# Mutating a minibinder against a MarR-family transcriptional regulator

Target, a MarR-family transcriptional regulator: MLIRNTLQPTDIGRIILLHSEYYSATEGYDHTFEAYVAEPLAQFALRTNPRERIWIAESNNQIVGVICICDAGNNVAQLRWYIVHSSLQGTGLGKRLLISAIEFCSLHNYLRIQLWTAKGLDSAKAMYLRNGFSLVAEKTHVIWGAERTEQCYEKPIA

Starting minibinder, 91 residues: FAFSPPGAEDDDPPLPAAQQAALARIIREGGLKGLKRIYDELSALAARPGVPAETIRRYRRAVREIVYATKDKRLIKLLGRLSNEFVEANS

The two are predicted to dock like this:
Amino acid sequence: MLIRNTLQPTDIGRIILLHSEYYSATEGYDHTFEAYVAEPLAQFALRTNPRERIWIAESNNQIVGVICICDAGNNVAQLRWYIVHSSLQGTGLGKRLLISAIEFCSLHNYLRIQLWTAKGLDSAKAMYLRNGFSLVAEKTHVIWGAERTEQCYEKPIA
Amino acid sequence: FAFSPPGAEDDDPPLPAAQQAALARIIREGGLKGLKRIYDELSALAARPGVPAETIRRYRRAVREIVYATKDKRLIKLLGRLSNEFVEANS
Repeated sequence: MLIRNTLQPTDIGRIILLHSEYYSATEGYDHTFEAYVAEPLAQFALRTNPRERIWIAESNNQIVGVICICDAGNNVAQLRWYIVHSSLQGTGLGKRLLISAIEFCSLHNYLRIQLWTAKGLDSAKAMYLRNGFSLVAEKTHVIWGAERTEQCYEKPIA
Repeated sequence: FAFSPPGAEDDDPPLPAAQQAALARIIREGGLKGLKRIYDELSALAARPGVPAETIRRYRRAVREIVYATKDKRLIKLLGRLSNEFVEANS
């Protein structure tokens, strides 16, 4: 397994597909979720910011994991596009990616890390709590084809 | 497992400085008990009819910022528990 920090040709499409295939099958998200992933990811790909970083895990020439830190201003890191391919879930890859992102935030002097996730992703919730994140907010709204509740988790950087 | 933010929460104005200072004093002087008391009052306020959700969000954000700034591990741990319980009770 290789973890790289650079985008290569085809990556944007493959990351979008990884998200849309996973969540359409597991949560019933419609095609608007694909657009929701695609638009900010494309913007990220076109900028250069030394306080931002993507981690892309590859196995057998396939993307099997992604996590990204975006600069949300005011020394807040926004954790985005975090996913592990279903074949690699439960192997520790998710934790490895999360720890790498947290360490990056500490080294780059962020004050806190924030993330939004879907309510009901129990394994992800447990992992965030074990790593010092706390549930700080919820929002219920119609998105991705249904009424859905999103949850905000936040971790201070010591 | 993590998405882009929905955006609406970022638009809340901060609490006025005097209210932030009052919360900071309660936490500085009362420590864990002060923080617990603030959250008891927030829960009671949230249960009252007619209190705007924005008001609760603004106070809760200010409390988090104050506690994080202390770098006190016990306060941060208690805040995490109280915040999680608050969100679950008010879902």

## The site

The binder meets the target in two places. Its N-terminal loop lies among the target's aromatic residues, including Y23, F33, Y36, Y82 and W144, and pairs backbone to backbone with W81, Y82 and W116 in the target's strands. Binder helices 3 and 4 cover a second patch, formed by the target's L135 to E138 together with K125, R112, E154 and P156.

Every structure and effect described here comes from comparing computed models of the interface, and none is measured. Each round mutates the parent, the best design up to that point.

## Round 1: P6W/R60T/V87K/S91D

The variant modeled here is P6W/R60T/V87K/S91D, and it appears to impair binding severely. In the parent, loop residue P6 rests against target W116 and K139, R60 in helix 3 hydrogen-bonds to the backbone of target V136, and V87 in helix 4 covers target L135 to E138. The terminal S91 hardly reaches the target.

The variant has no reliable placement, so its contacts are unknown. Tryptophan may crowd the loop, or lysine may suit the largely nonpolar strand patch poorly, but neither is tested alone.

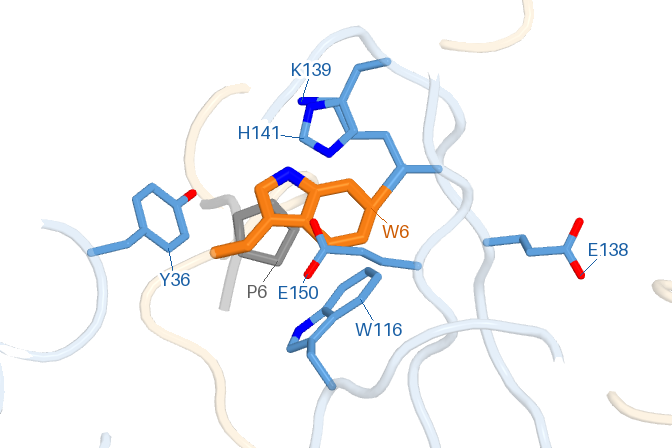
P6W beside target W116, K139 and E150, with the old side chain in gray, the new one in orange and target residues in blue. The close-ups each come from a single predicted structure, whose polar contacts are dashed; the text goes by what most predictions agree on, which may be fewer bonds.

## Round 2: E9D/G80D/N84H/S91A

E9D/G80D/N84H/S91A is likely a setback for predicted binding. In helix 4, D80 gains packing and a hydrogen bond with target S134, which glycine only grazes, while H84 lies against target L135 as asparagine does. Loop residues D9 and A91 are marginal to the interface.

Elsewhere, binder R61 and E65 gain salt bridges, but Y68 loses its hydrogen bond to target E154 and E88 its salt bridge to target K125. The new polar contacts seem not to repay those lost.

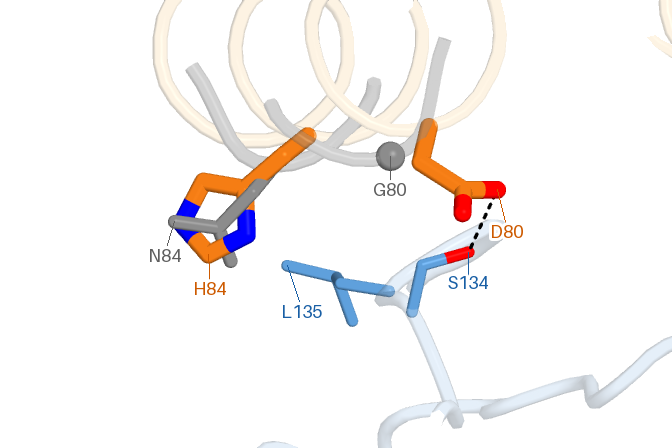
N84H and G80D beside target S134 and L135.

## Round 3: R64F

The model suggests that R64F leaves affinity about where it was. Either side chain at this helix 3 position lies against target V136, but phenylalanine cannot keep the salt bridge to target E154. Binder R61 takes over that pairing and E65 pairs with target R112, which may offset the loss. The starting design remains the parent.

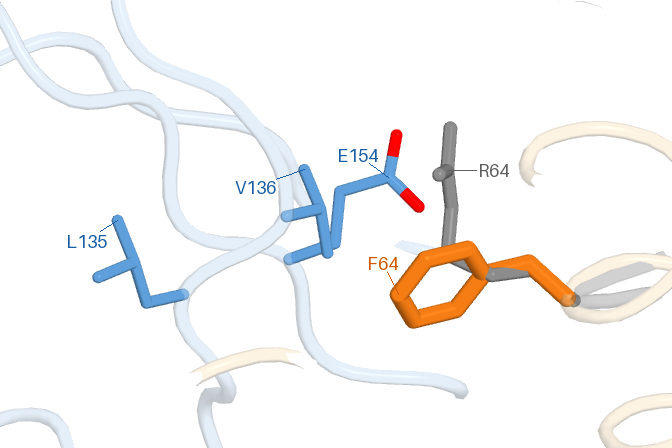
R64F beside target L135, V136 and E154.

## Round 4: P6V/Y68R/N84D

With P6V/Y68R/N84D, binding drops sharply, according to the model. The parent's Y68, in helix 3, lies against target R112, E154 and P156 and hydrogen-bonds to E154. Its P6 meets target W116 and K139, and its N84 meets target L135.

No dependable complex emerges for the variant. Arginine would replace a flat ring with a positive charge near target R112, one plausible cause among three changes.

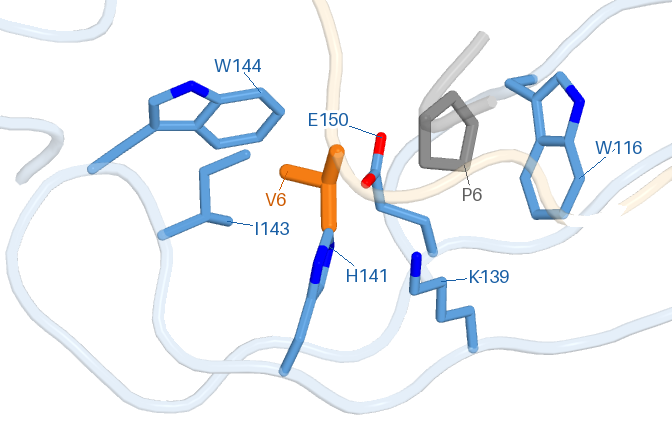
P6V in superimposed models, near target W116, K139 and W144.

## Round 5: S4G/Y68L/I76N

The change is S4G/Y68L/I76N, and the predicted hold on the target is far looser. In the parent, loop residue S4 contacts target Y36, while Y68 and helix 4 residue I76 both touch target P156. The model cannot settle on a position for the variant. Glycine may make the loop too flexible, leucine cannot supply tyrosine's hydrogen bond, and asparagine is a poor partner for a proline ring; any of these could contribute.

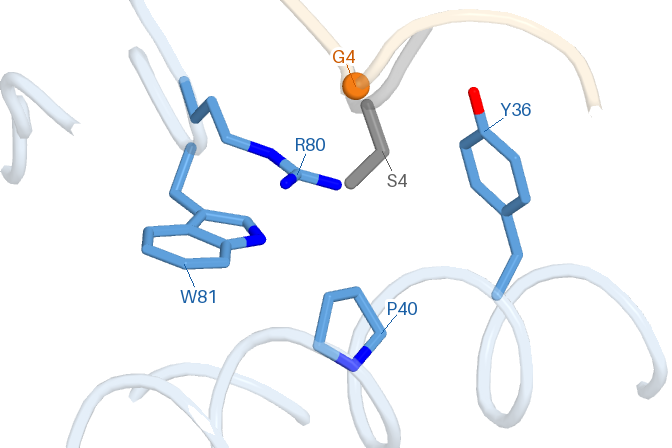
S4G near target Y36, R80 and W81.

## Round 6: A2S

Modeled on its own, A2S appears to weaken binding greatly. Binder A2, in the N-terminal loop, nestles against target L79 and L115 while its backbone pairs with target W81 and Y82. Serine adds only a hydroxyl, yet the binder can no longer be placed with confidence. The likely reason is that a snug space between leucines offers a polar group little in return for the water it sheds.

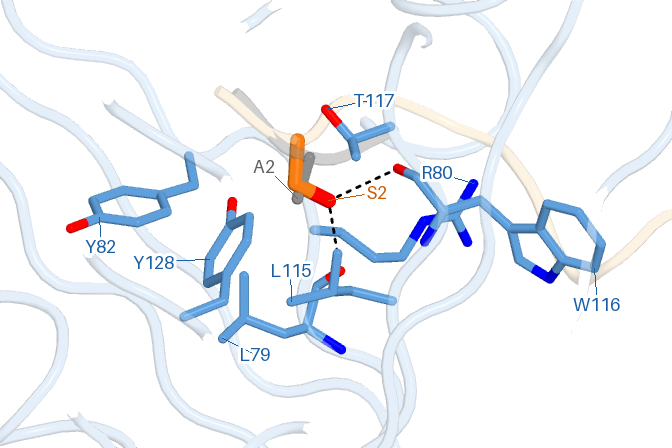
A2S among target L79, Y82 and L115.

## Round 7: V87F

V87F is likely an improvement in predicted binding. From helix 4, phenylalanine touches the same target residues as valine: L135, V136, A137 and E138. Its broader surface presumably covers this strand more fully.

Nearby, binder N84 shifts its packing from target L135 to S134 and gains a hydrogen bond to the L135 backbone, while binder Y68 loses touch with target P156. V87F is carried forward.

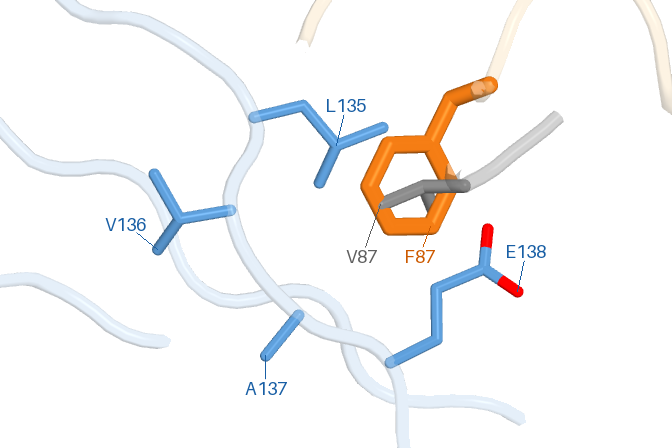
V87F beside target L135, V136, A137 and E138.

## Round 8: F1V/D10L/R60E/F87H

The model suggests that F1V/D10L/R60E/F87H leaves affinity far lower than before. The parent's F1, at the tip of the loop, is surrounded by target Y22, Y82, I83, V84, Q89 and A124; valine retains only A124. The binder shifts, and its A2 loses the backbone pairing with target W81 and Y82.

E60 gives up arginine's hydrogen bond to target V136, and L10 makes no lasting contact. H87 bonds to the backbone of target V136 but leaves E138. An underfilled pocket at position 1 is a reasonable, though unisolated, explanation.

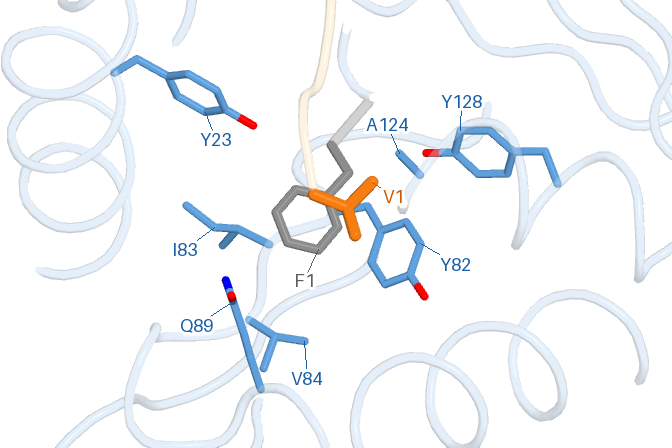
F1V among target Y82, I83, V84, Q89 and A124.

## Round 9: F1M/F3L/Y68M/E88R

When F1M/F3L/Y68M/E88R is tried, modeled binding falls steeply. The parent's F3 occupies a cluster that includes target Y23, F33, Y36 and W144, and its E88, in helix 4, pairs with target K125. The variant yields no trustworthy structure of the complex. Positions 1, 3 and 68 stay hydrophobic but lose their rings, so shape may matter, although repulsion between binder R88 and target K125 could also contribute.

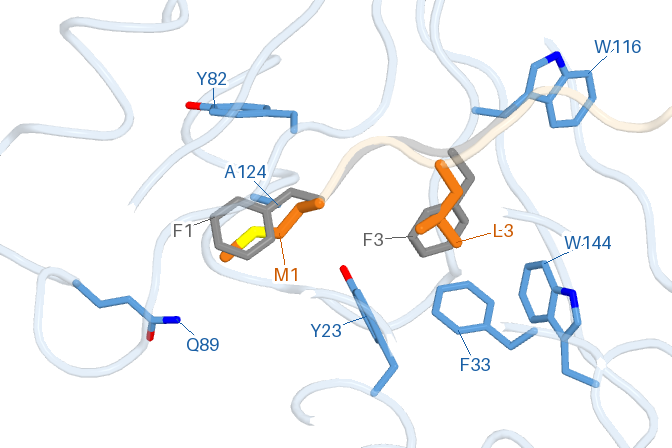
F1M and F3L among target Y23, F33, Y82 and W144.

## Round 10: D10E/I56L/E65M

The change is D10E/I56L/E65M, and the computed hold on the target is tighter. In helix 3, M65 lies against target R112, where glutamate has no stable contact, and binder Y68 gains packing against target E154 and P156. Loop position 10 trades a glancing contact with target K139 for one with Q114, and position 56 stays off the interface.

Better packing around target R112 may explain the gain, but no single mutation can be credited. All three join the parent.

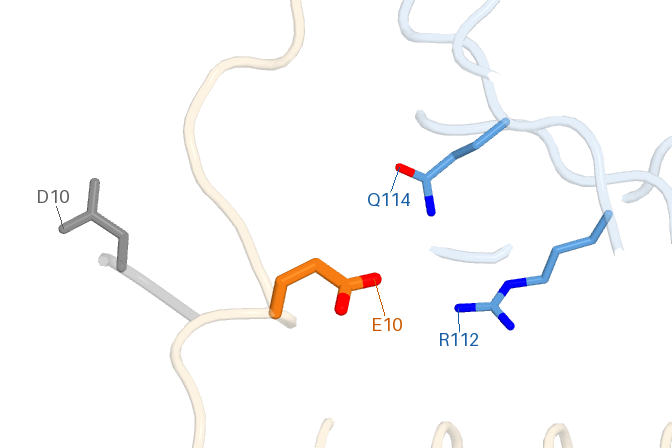
D10E in superimposed models, near target R112 and Q114.

## Round 11: Y68D

The mutation modeled here is Y68D, and it appears to damage binding badly. Tyrosine spans target R112, E154 and P156 and hydrogen-bonds to E154; with aspartate, the binder finds no convincing position. Every other replacement tried here also removes the ring, but this one isolates the position. The loss of tyrosine's reach and flat surface is the probable common cause, perhaps worsened here by a negative charge near target E154.

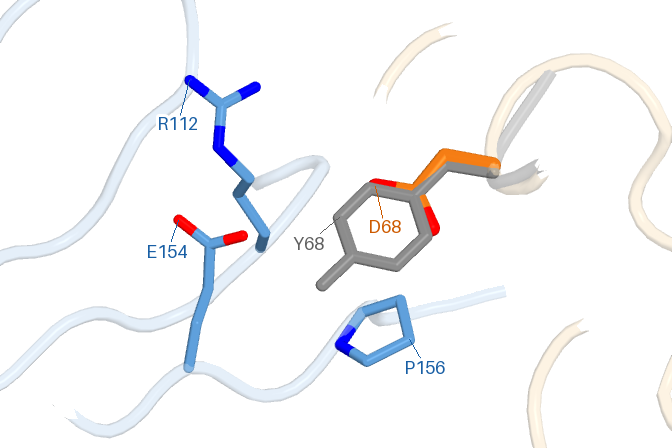
Y68D in superimposed models, beside target R112, E154 and P156.

## Round 12: G7N/K36R/Y59I/R60L

G7N/K36R/Y59I/R60L is likely a step forward in predicted affinity. The mutated residues' own contacts do not explain it. Loop residue N7 loses glycine's backbone hydrogen bond to target K139 and merely brushes Y36. L60 loses arginine's bond to target V136, and binder R36 and I59, in helices 2 and 3, remain away from the interface.

The benefit may be indirect. Binder R64 now bonds to the backbone of target V136, D11 forms a salt bridge with target K139, and S4 leans on target R80, although F1 loses target Y22 and P6 loses target K139. The four mutations are carried forward.

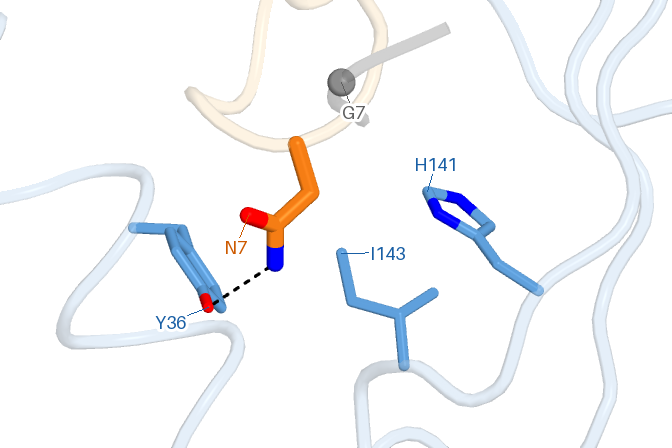
G7N in superimposed models, near target Y36, H141 and I143.

## Round 13: F3S/N84F/F87L

The model puts affinity far lower after F3S/N84F/F87L. In the loop, S3 keeps the backbone pairing with target W116 and adds hydrogen bonds to target Y36 and E150, but gives up phenylalanine's packing against target Y23, F33 and W144. Those polar bonds probably cannot replace a ring in an aromatic pocket.

Helix 4 may share the blame: F84 touches target K125 and L135 but cannot make asparagine's hydrogen bond, and L87 falls short of target E138.

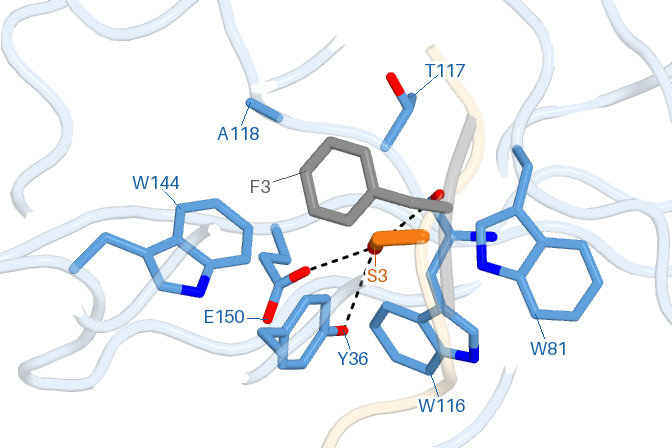
F3S among target Y36, W116, W144 and E150.

## Round 14: A17E/S43N/E85A

With A17E/S43N/E85A, binding holds about steady, according to the model. These positions, in helices 1, 2 and 4, make no lasting target contact before or after mutation, which probably explains their tolerance. Binder A8 and E9 pick up contacts with target K139 and W116, while G80 loses a hydrogen bond to target S134. The parent is retained.

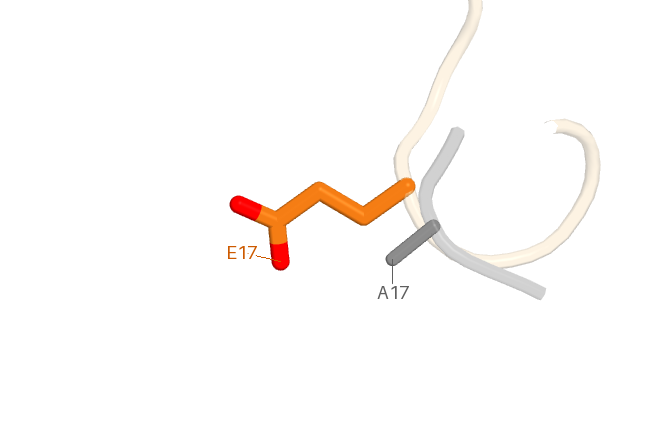
A17E, with no target residue near enough to be drawn.

## Round 15: F1Q/A8P/E9D/S83F

The change is F1Q/A8P/E9D/S83F, and the expected grip on the target is much looser. Q1 hydrogen-bonds to the backbone of target V84 but loses phenylalanine's contacts, including its packing against target Y82 and A124. As with F1V, binder A2 lets go of target W81 and L115, suggesting that the first ring helps seat its neighbor.

In helix 4, F83 exchanges serine's bond to the backbone of target L135 for packing against V136, another possible cost. In the loop, P8 keeps target W116 and adds E150, while D9 stays peripheral.

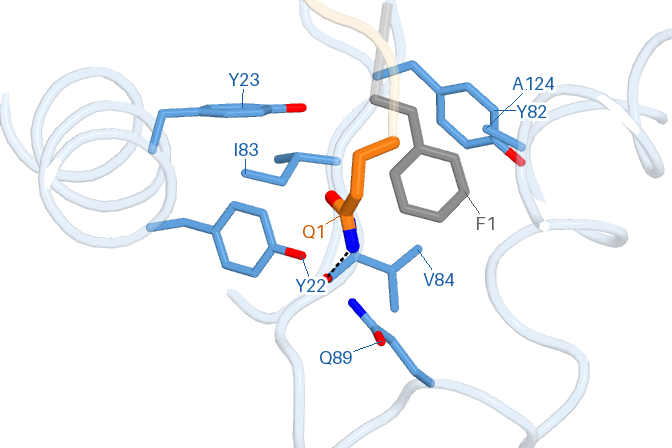
F1Q among target Y23, Y82, V84 and A124.

## Round 16: P6Y/E9Y/E10D/Y68N

Modeled together, P6Y/E9Y/E10D/Y68N appear to impair binding greatly. In this parent's loop, P6 rests on target Y36, E10 lies against target W116 and A137, and E9 only skims the surface. The variant's contacts cannot be assigned reliably. Given the result for Y68D, removing tyrosine from target R112 and E154 could be enough, so little can be concluded about the loop mutations.

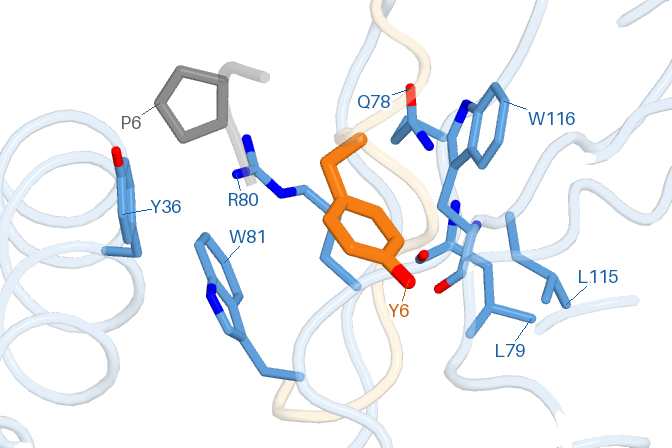
P6Y in superimposed models, near target Y36, R80 and W116.

## Round 17: S83N

S83N is likely a major setback for predicted binding. Both serine and asparagine hydrogen-bond from helix 4 to the backbone of target L135, so the local contact does not explain the result. The longer side chain may keep that bond only by displacing the helix. Consistent with this, binder G80 loses its bond to target S134, D11 its salt bridge to target K139, and S4 its contact with target R80, though F1 and P6 regain some packing. Serine stays.

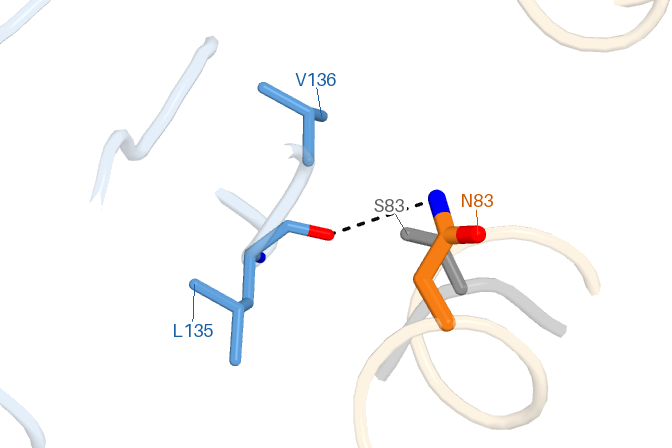
S83N beside target L135 and V136.

## The final design

The best design comes from round 12 and carries G7N/D10E/K36R/I56L/Y59I/R60L/E65M/V87F. It is predicted to bind far better than the starting design, and its interface is modeled with confidence.

Final sequence: FAFSPPNAEEDDPPLPAAQQAALARIIREGGLKGLRRIYDELSALAARPGVPAETLRRILRAVRMIVYATKDKRLIKLLGRLSNEFFEANS

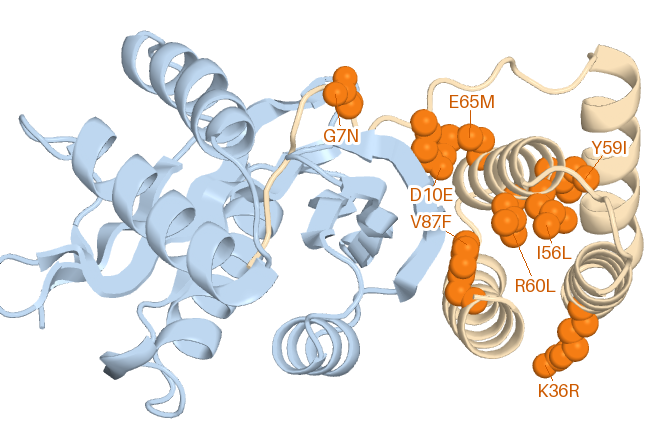
The whole final complex, with the target in pale blue, the binder in pale orange and side chains that differ from the start as orange spheres.

## What this target wants from a binder

The predictions favor an N-terminal loop that pairs with the target's strands and presents a ring, a small nonpolar residue and another ring. Binder F1 lies against target Y82 and A124, A2 against target L115, and F3 among target Y23, F33 and W144. The case for alanine rests on a single mutation, whereas the case for the rings comes from combined changes.

On the helices, they favor tyrosine at 68 against target R112 and E154, a small hydrogen-bonding serine at 83 against the backbone of target L135, and phenylalanine at 87 across target L135 to E138. Binder R64, I76, N84 and E88 supply supporting contacts, and position 64 also accepts phenylalanine. Positions 17, 43 and 85, away from the interface, tolerate the changes tried.

The predictions argue against adding a hydroxyl at position 2, lengthening serine 83, or removing the rings at 1, 3 and 68. They also caution against trading close packing for extra hydrogen bonds, since several variants gain polar contacts and still lose predicted affinity.